The target is the phenazine biosynthesis-like protein from Clostridioides difficile.

Target sequence: MKLHEMIFPEIMFIGIELSPQQTNLIGCVPIAVYSSRDLILLLNSEQEVINYKPNYTQLSKLTDWLGIIITAQGSNTDFVSRYFCPELDSGNPVTGSLHCNLIPYWSEKVEKRKMVAAQLSNRGGIIQCKLLRDNTVKISGKVVLFIQVTIKIDI

Starting minibinder: MTKRQLLMLKIAMRAAGKLLKRYEENGVDAELHPPALSRDEDGEDVVILSFEPKNDADEAIRIARDFVEEESGPENGMEMSVKPVLAIN

Predicted complex (target, then binder):
């Protein structure tokens, strides 16, 4: 099996606190919350990530973010994650570069630059990750065909 | 990221959801990768959606072209194009 590598710039996120109204919408009790393009919820354990049940009606009311990432330290991996995007409506997971957002955070927490992550959705899997010295992120994967849709929106 | 750009991403993701549903209805297994915000040659924001077909790639391309033709237009406030792209580029 042949693996190819993709290199992405490091993606930064900022610790925040949710309002009481926002806290009621997420349906879990995170130990920390971060903001980027997506809302990032740090949970206490892999089991909490596995057991989380999204309420898309409530999550859609979190209008400051595109999607919601939940993550925790892994039981058999360095970290685990799941991703939810209310706009998708179908619950299909977004894969691939999602872990780029989490790599700098987990690299610091586990004090490793080479890490193994698990994406715990239906289409998930094990991903080998590396934070490079120039703070770019490397994910190993296969070369595949994409159907690229480019959209310009008049708003 | 601006509120306008976030709204663009949300609208694009709704469109992505519609295409994924059409893929499912036609037996095409496709994964959506994270959307990208980019700029066209005039410096205007565009959203790039990347779908990875797991089966029946030719059908996946045909469905996406039909979808784009149906959804693109000034009446919908969206200009869309589609092309197959190999790999990480």
């Amino acid at each position: 099996m042949k693996l190819h590598e993709m290199i992405f710039p490091e993606i930064m996120f900022i610790g925040i606190e949710l309002s009481p109204q926002q806290t009621n919408l997420i349906g879990c009790v995170p130990i920390a919350v971060y903001s980027s393009r997506d809302l990032i919820l740090l949970l206490n354990s892999e089991q909490e990530v596995i057991n989380y049940k999204p309420n898309y009606t409530q999550l859609s009311k979190l209008t400051d973010w595109l999607g919601i990432i939940i993550t925790a330290q892994g039981s058999n991996t360095d970290f685990v994650s799941r991703y939810f995007c209310p706009e998708l409506d179908s619950g299909n997971p977004v894969t691939g570069s999602l872990h780029c957002n989490l790599i700098p955070y987990w690299s610091e927490k586990v004090e490793k630059r080479k890490m193994v992550a698990a994406q715990l959705s239906n289409r998930g899997g094990i991903i080998q990750c590396k934070l490079l010295r120039d703070n770019t992120v490397k994910i190993s994967g296969k070369v595949v065909l994409f159907i690229q849709v480019t959209i310009k929106i008049d708003i | 990221m601006t509120k306008r750009q976030l709204l663009m991403l949300k609208i694009a993701m709704r469109a992505a959801g519609k295409l994924l549903k059409r893929y499912e209805e036609n037996g095409v297994d496709a994964e959506l990768h994270p959307p990208a915000l980019s700029r066209d040659e005039d410096g205007e924001d565009v959203v790039i959606l990347s779908f990875e077909p797991k089966n029946d790639a030719d059908e996946a391309i045909r469905i996406a072209r039909d979808f784009v033709e149906e959804e693109s237009g000034p009446e919908n406030g969206m200009e869309m194009s589609v092309k197959p792209v190999l790999a990480i580029n």

All structures and binding effects here are model predictions, so experiments might show something different.

## Design 1

Is there any binding penalty from changing the binder's K to Q at position 10 and F to I at position 51?

Yes, a penalty is predicted, so the starting design remains the baseline. In helix 1, Q10 still touches target E87 but loses lysine's hydrogen bond to the target T63 backbone. In strand 3, I51 keeps its backbone bond but no longer reaches target V149. Either shorter side chain could be responsible.

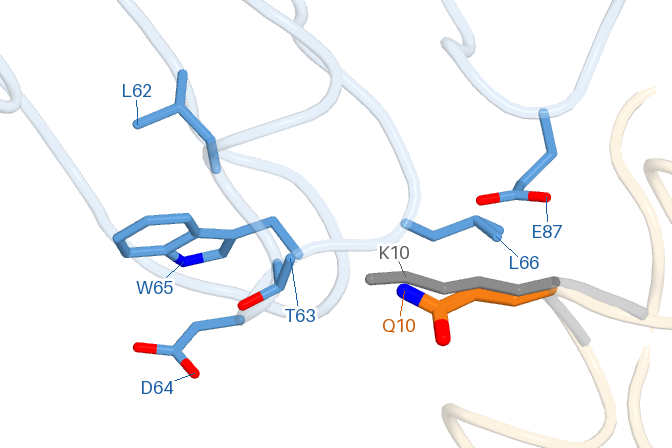
K to Q at position 10 near target T63 and E87, with the old side chain gray, the new orange and target residues blue. Each close-up shows one of several predicted models, with close polar atoms joined by dashes; the text goes by what most predictions agree on, which may be fewer bonds.

## Design 2

Does binding survive L to V at position 9 and E to F at position 52 intact?

No, predicted binding weakens greatly. In the baseline, helix residue L9 rests against target L66, and strand residue E52 against target V144 and F146. The variant cannot be placed reliably, so its contacts offer no explanation.

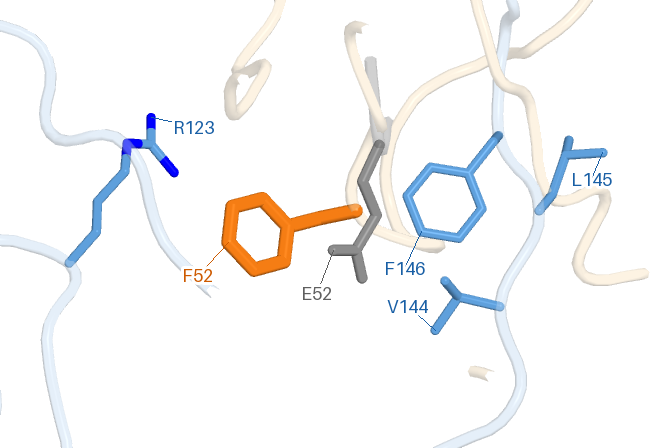
E to F at position 52, overlaid on the earlier pose beside target V144 and F146.

## Design 3

In what direction, if any, would H to L at position 33 and E to R at position 44 move binding?

Neither way; modelled binding stays about level. Loop residue 33 touches target F146 as either side chain. In strand 3, R44 trades a glancing contact with target K152 for a salt bridge to target D154, without evident net benefit. Neither mutation is kept.

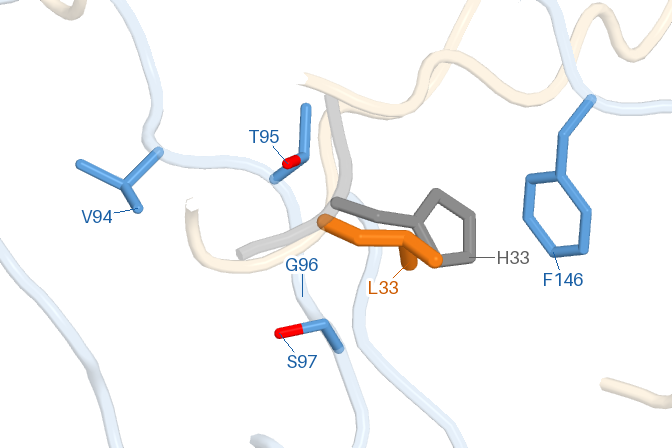
H to L at position 33, with target V94, S97 and F146.

## Design 4

True or false: E to P at position 79 and L to I at position 86 would favor binding over the baseline?

False; computed binding is essentially unaffected, and the baseline stands. Both strand 4 residues keep their partners: P79 bonds to the target K152 backbone, presumably through its carbonyl, and I86 remains against target L145.

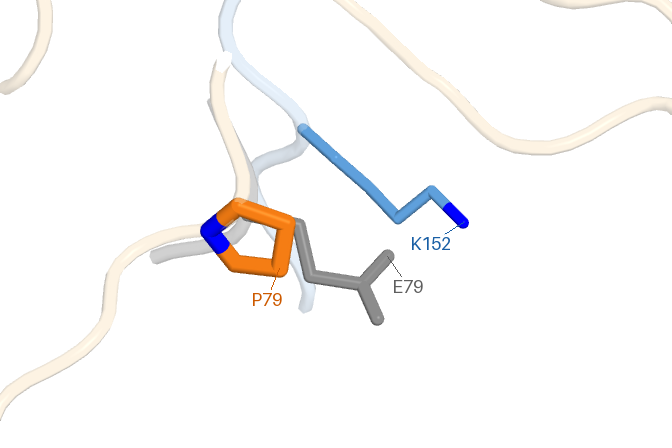
E to P at position 79, beside target K152.

## Design 5

Do A to G at position 16 and S to A at position 50 carry a binding penalty?

None is predicted, and no bonus either, so neither is adopted. Helix residue 16 only grazes target L88 before and after, while strand residue 50 meets target F146 with or without its hydroxyl.

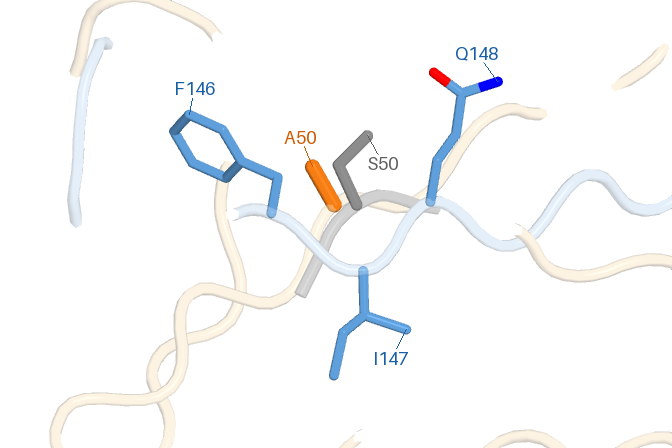
S to A at position 50, with target F146, I147 and Q148.

## Design 6

Does binding hold up under G to P at position 77 and N to Q at position 89?

Yes, and it is predicted to improve, making this the baseline. Loop residue P77 retains glycine's backbone bond to target D154. The binder's last residue, previously without a steady partner, now forms backbone bonds with target S140, G141 and K142 and leans on V144. Securing this end may help, though proline's stiffening of the loop could also contribute.

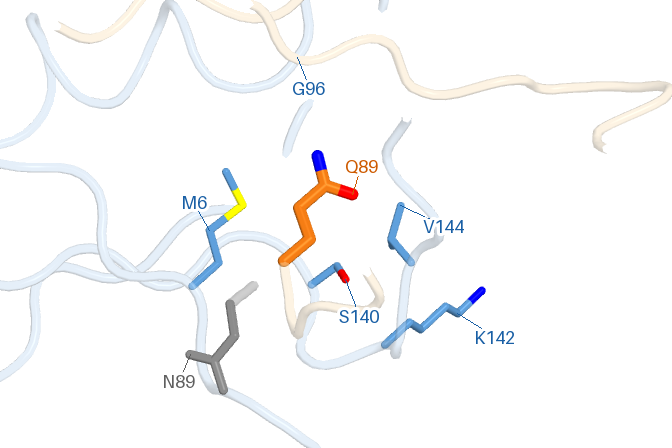
N to Q at position 89 near target S140, K142 and V144, with the old binder overlaid on the new pose.

## Design 7

Which way, if any, would L to I at position 6 and K to L at position 10 move binding?

Sharply downward, in the prediction. In helix 1, L6 covers target D64, W65 and L66, whereas I6 reaches only D64. L10 cannot make lysine's hydrogen bond to target T63. That bond also disappears in design 1, suggesting it matters, although neither design isolates it.

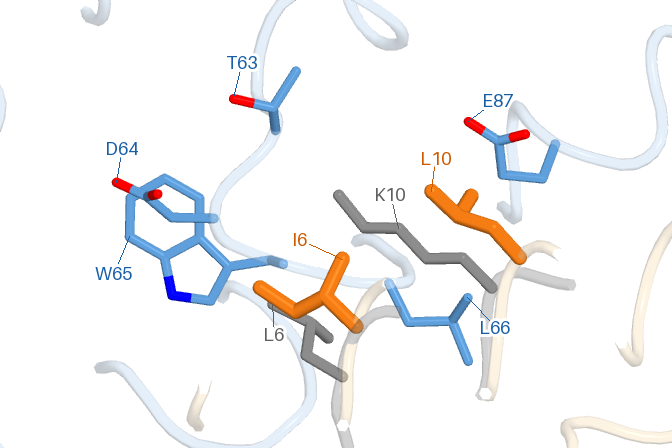
L to I at position 6 and K to L at position 10, with target T63 through L66 and E87.

## Design 8

True or false: L to V at position 9 and A to R at position 12 would favor binding?

False; they are predicted to disfavor it strongly. In helix 1, L9 contacts target R37 and L66, while A12 brushes target I151 and I153. The binder now sits differently, and neither replacement finds a steady partner. Arginine may be too large and charged for that hydrophobic spot, but valine is also suspect, since both designs containing it fare badly.

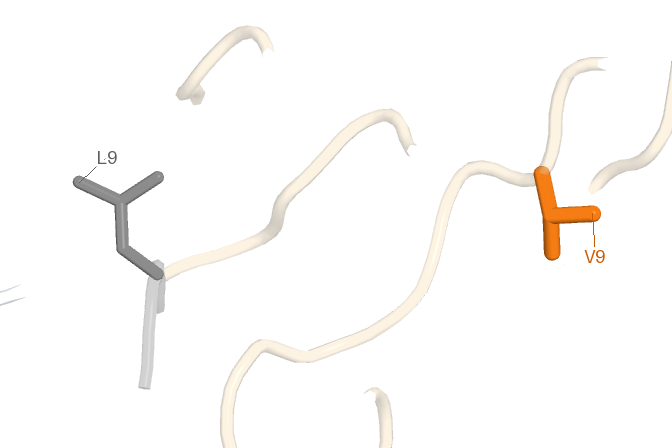
L to V at position 9, with the old binder overlaid on the new pose and no target residues drawn.

## Design 9

Is there a binding cost to A to L at position 16 and S to L at position 81?

Yes, a large one is predicted. Helix residue 16 loses its faint contact with target L88. In strand 4, residue 81 switches its backbone pairing from target T150 to Q148, and binder P77 and E79 lose their bonds to target D154 and K152. The added bulk may displace the strand, but the responsible leucine is unclear.

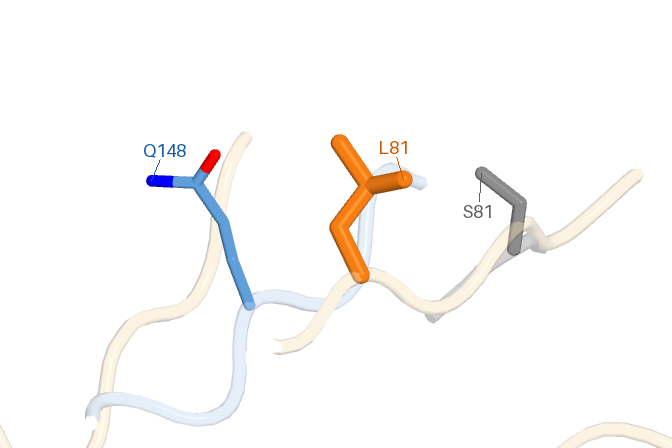
S to L at position 81 near target Q148, with the old binder overlaid on the new pose.

## Design 10

Does binding come through P to S at position 34 and V to G at position 85 intact?

Yes, and computed binding improves, so both enter the baseline. Loop residue S34 gives up proline's packing against target V94 and S97, keeps L98, and gains a hydrogen bond to target R37. In strand 4, G85 loses contact with target Q148 but keeps its backbone bond to F146. The new polar contact plausibly helps, though glycine's contribution cannot be separated.

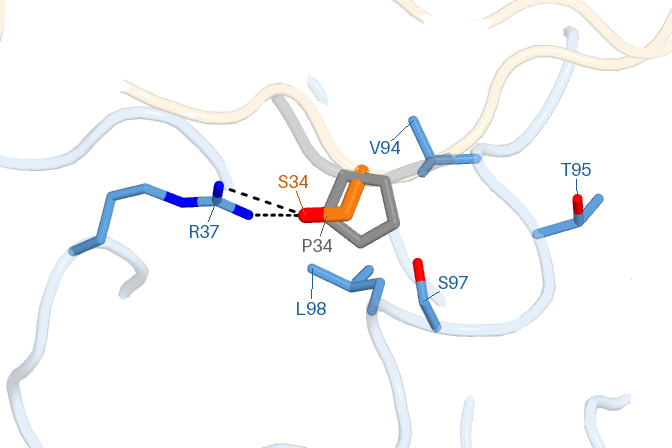
P to S at position 34, with target R37, V94, S97 and L98.

## Design 11

Where, if anywhere, would L to R at position 7 and M to L at position 80 take binding?

Upward, by prediction, and this becomes the baseline. Helix residue R7 lies against target I155, as leucine does. In strand 4, L80 exchanges methionine's packing against target I151 for light contacts with I147, Q148 and V149.

That strand slides two residues along the target: binder G85 now pairs with target V144, and binder I88 nestles among target M6, F8, I127 and I139. This hydrophobic burial may explain the gain. Sliding alone seems insufficient, since design 9 shows a similar shift.

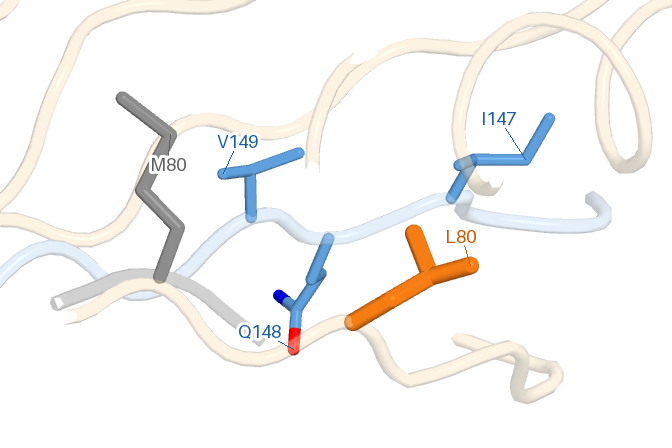
M to L at position 80 near target I147, Q148 and V149, with the old binder overlaid on the new pose.

## Design 12

True or false: S to V at position 50 and E to H at position 79 would strengthen binding?

False; modelled binding weakens. In strand 3, V50 still touches target F146 but lacks the hydroxyl with which S50 now bonds to target Q148. In strand 4, H79 keeps the backbone bond to target T150. The missing hydrogen bond may matter, as may binder I88's lost contact with target M6.

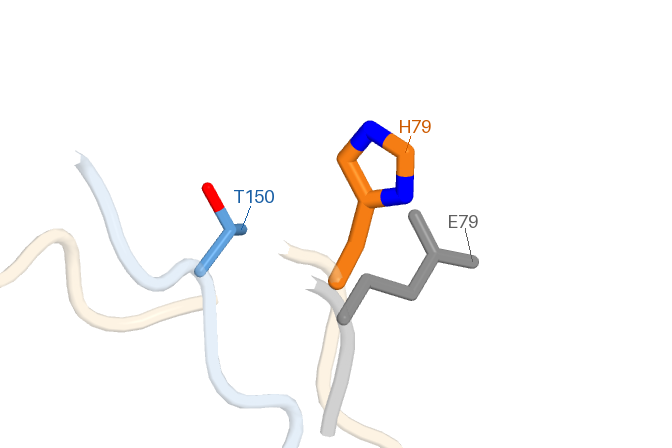
E to H at position 79, beside target T150.

## Design 13

Any binding penalty from R to Y at position 14 and E to T at position 79?

None is expected, nor any bonus, so the baseline stays. Helix residue Y14 gives up arginine's salt bridge to target E87, suggesting that bridge is dispensable. T79, a residue well suited to strands, preserves the backbone bond to target T150.

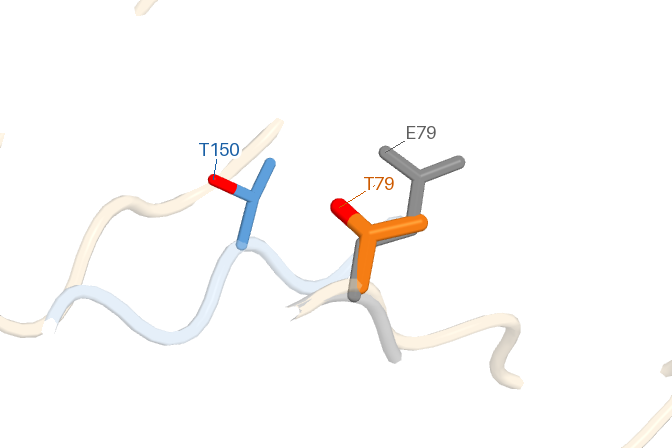
E to T at position 79, beside target T150.

## Design 14

Does binding withstand D to Y at position 45 and F to K at position 51?

No, predicted binding falls steeply. In strand 3, Y45 lies against target T150 and K152, where aspartate only skims K152. However, K51 loses the backbone bond to target I147 and meets V144 and F146 instead, while helix 1 loses contacts with target I155. A charge at this formerly hydrophobic position may upset the strand pairing.

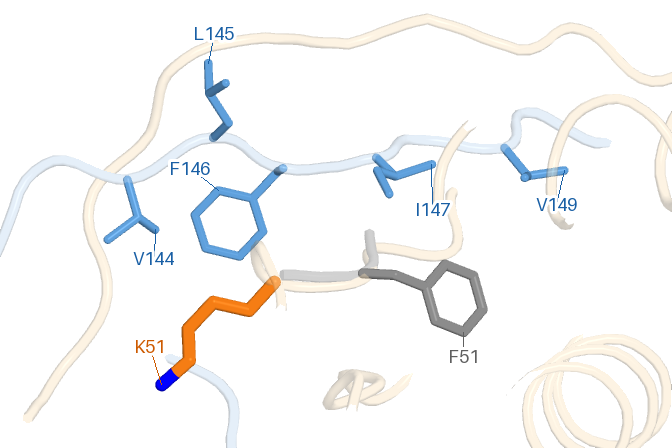
F to K at position 51, with target V144, F146, I147 and V149.

## Design 15

In what direction, if any, would P to E at position 77 and A to S at position 87 shift binding?

Far downward, as computed. Loop residue 77 moves its backbone bond from target K152 to D154, and strand residue 87 from target K142 to V144. Strand 4 thus returns to its earlier alignment, suggesting that proline, alanine or both help hold the newer one.

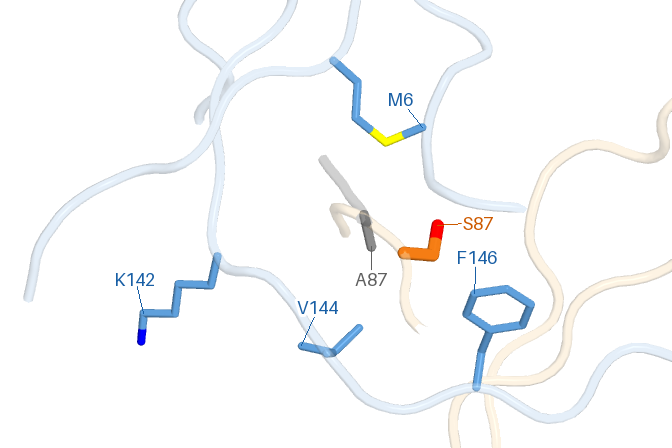
A to S at position 87, with target K142, V144 and F146.

## Design 16

True or false: R to Q at position 4 and M to I at position 8 would favor binding?

False; predicted binding hardly changes, and neither is kept. In helix 1, Q4 loses a hydrogen bond to target I155 but still rests against it. I8 covers target I153 and I155 as methionine does, so preserved packing appears sufficient.

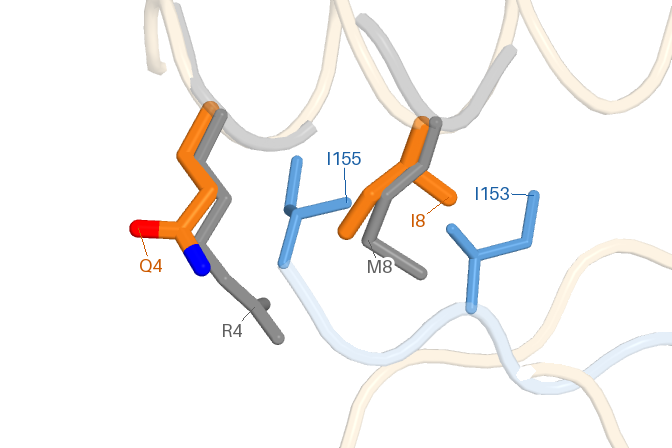
M to I at position 8 and R to Q at position 4, with target I153 and I155.

## Design 17

Does binding pay a price for A to G at position 15 and E to W at position 44?

No price is predicted, and no reward. Helix residue 15 loses only a marginal contact with target I151. In strand 3, W44 meets target K152 as glutamate does, which fits this position's tolerance in design 3.

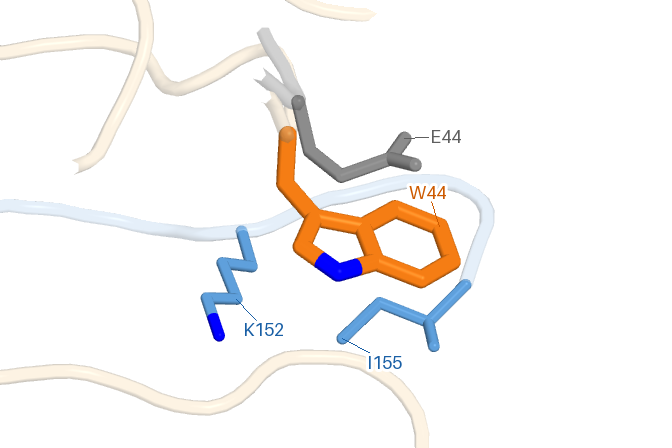
E to W at position 44, with target K152 and I155.

## What the target wants

The best design is design 11, predicted to bind far better than the start. It carries R7, S34, P77, L80, G85 and Q89.

Final sequence: MTKRQLRMLKIAMRAAGKLLKRYEENGVDAELHSPALSRDEDGEDVVILSFEPKNDADEAIRIARDFVEEESGPENPMELSVKPGLAIQ

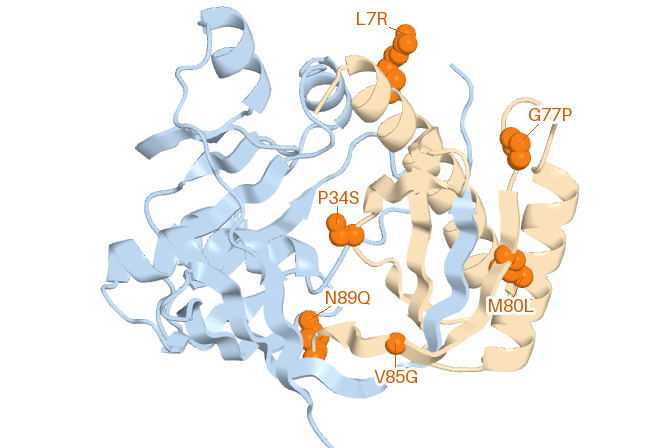
The final complex, with the target pale blue, the binder pale orange and side chains that differ from the start as orange spheres.

The predictions favor a binder whose strands 3 and 4 pair with the backbone of the target's C-terminal stretch. In strand 3, they favor a small hydrogen-bonding side chain at 50, facing target Q148, and phenylalanine at 51. Along strand 4 and its preceding loop, the favored combination is rigid P77, hydrophobic L80 and small G85 and A87, with I88 in a largely hydrophobic target pocket.

In helix 1, they favor leucines at 6 and 9 against target L66, lysine at 10 reaching the target T63 backbone, and a hydrophobic residue at 8 against target I153 and I155. Serine at binder position 34 offers target R37 a polar partner. Binder positions 4, 14, 33 and 44 appear more forgiving.

The predictions disfavor designs with beta-branched residues at 6, 9, 50 or 51, lysine at 51, replacement of K10, added bulk at 12, 16 or 81, or E77 together with S87. Because every mutation is tested alongside another, each single-position preference remains an inference.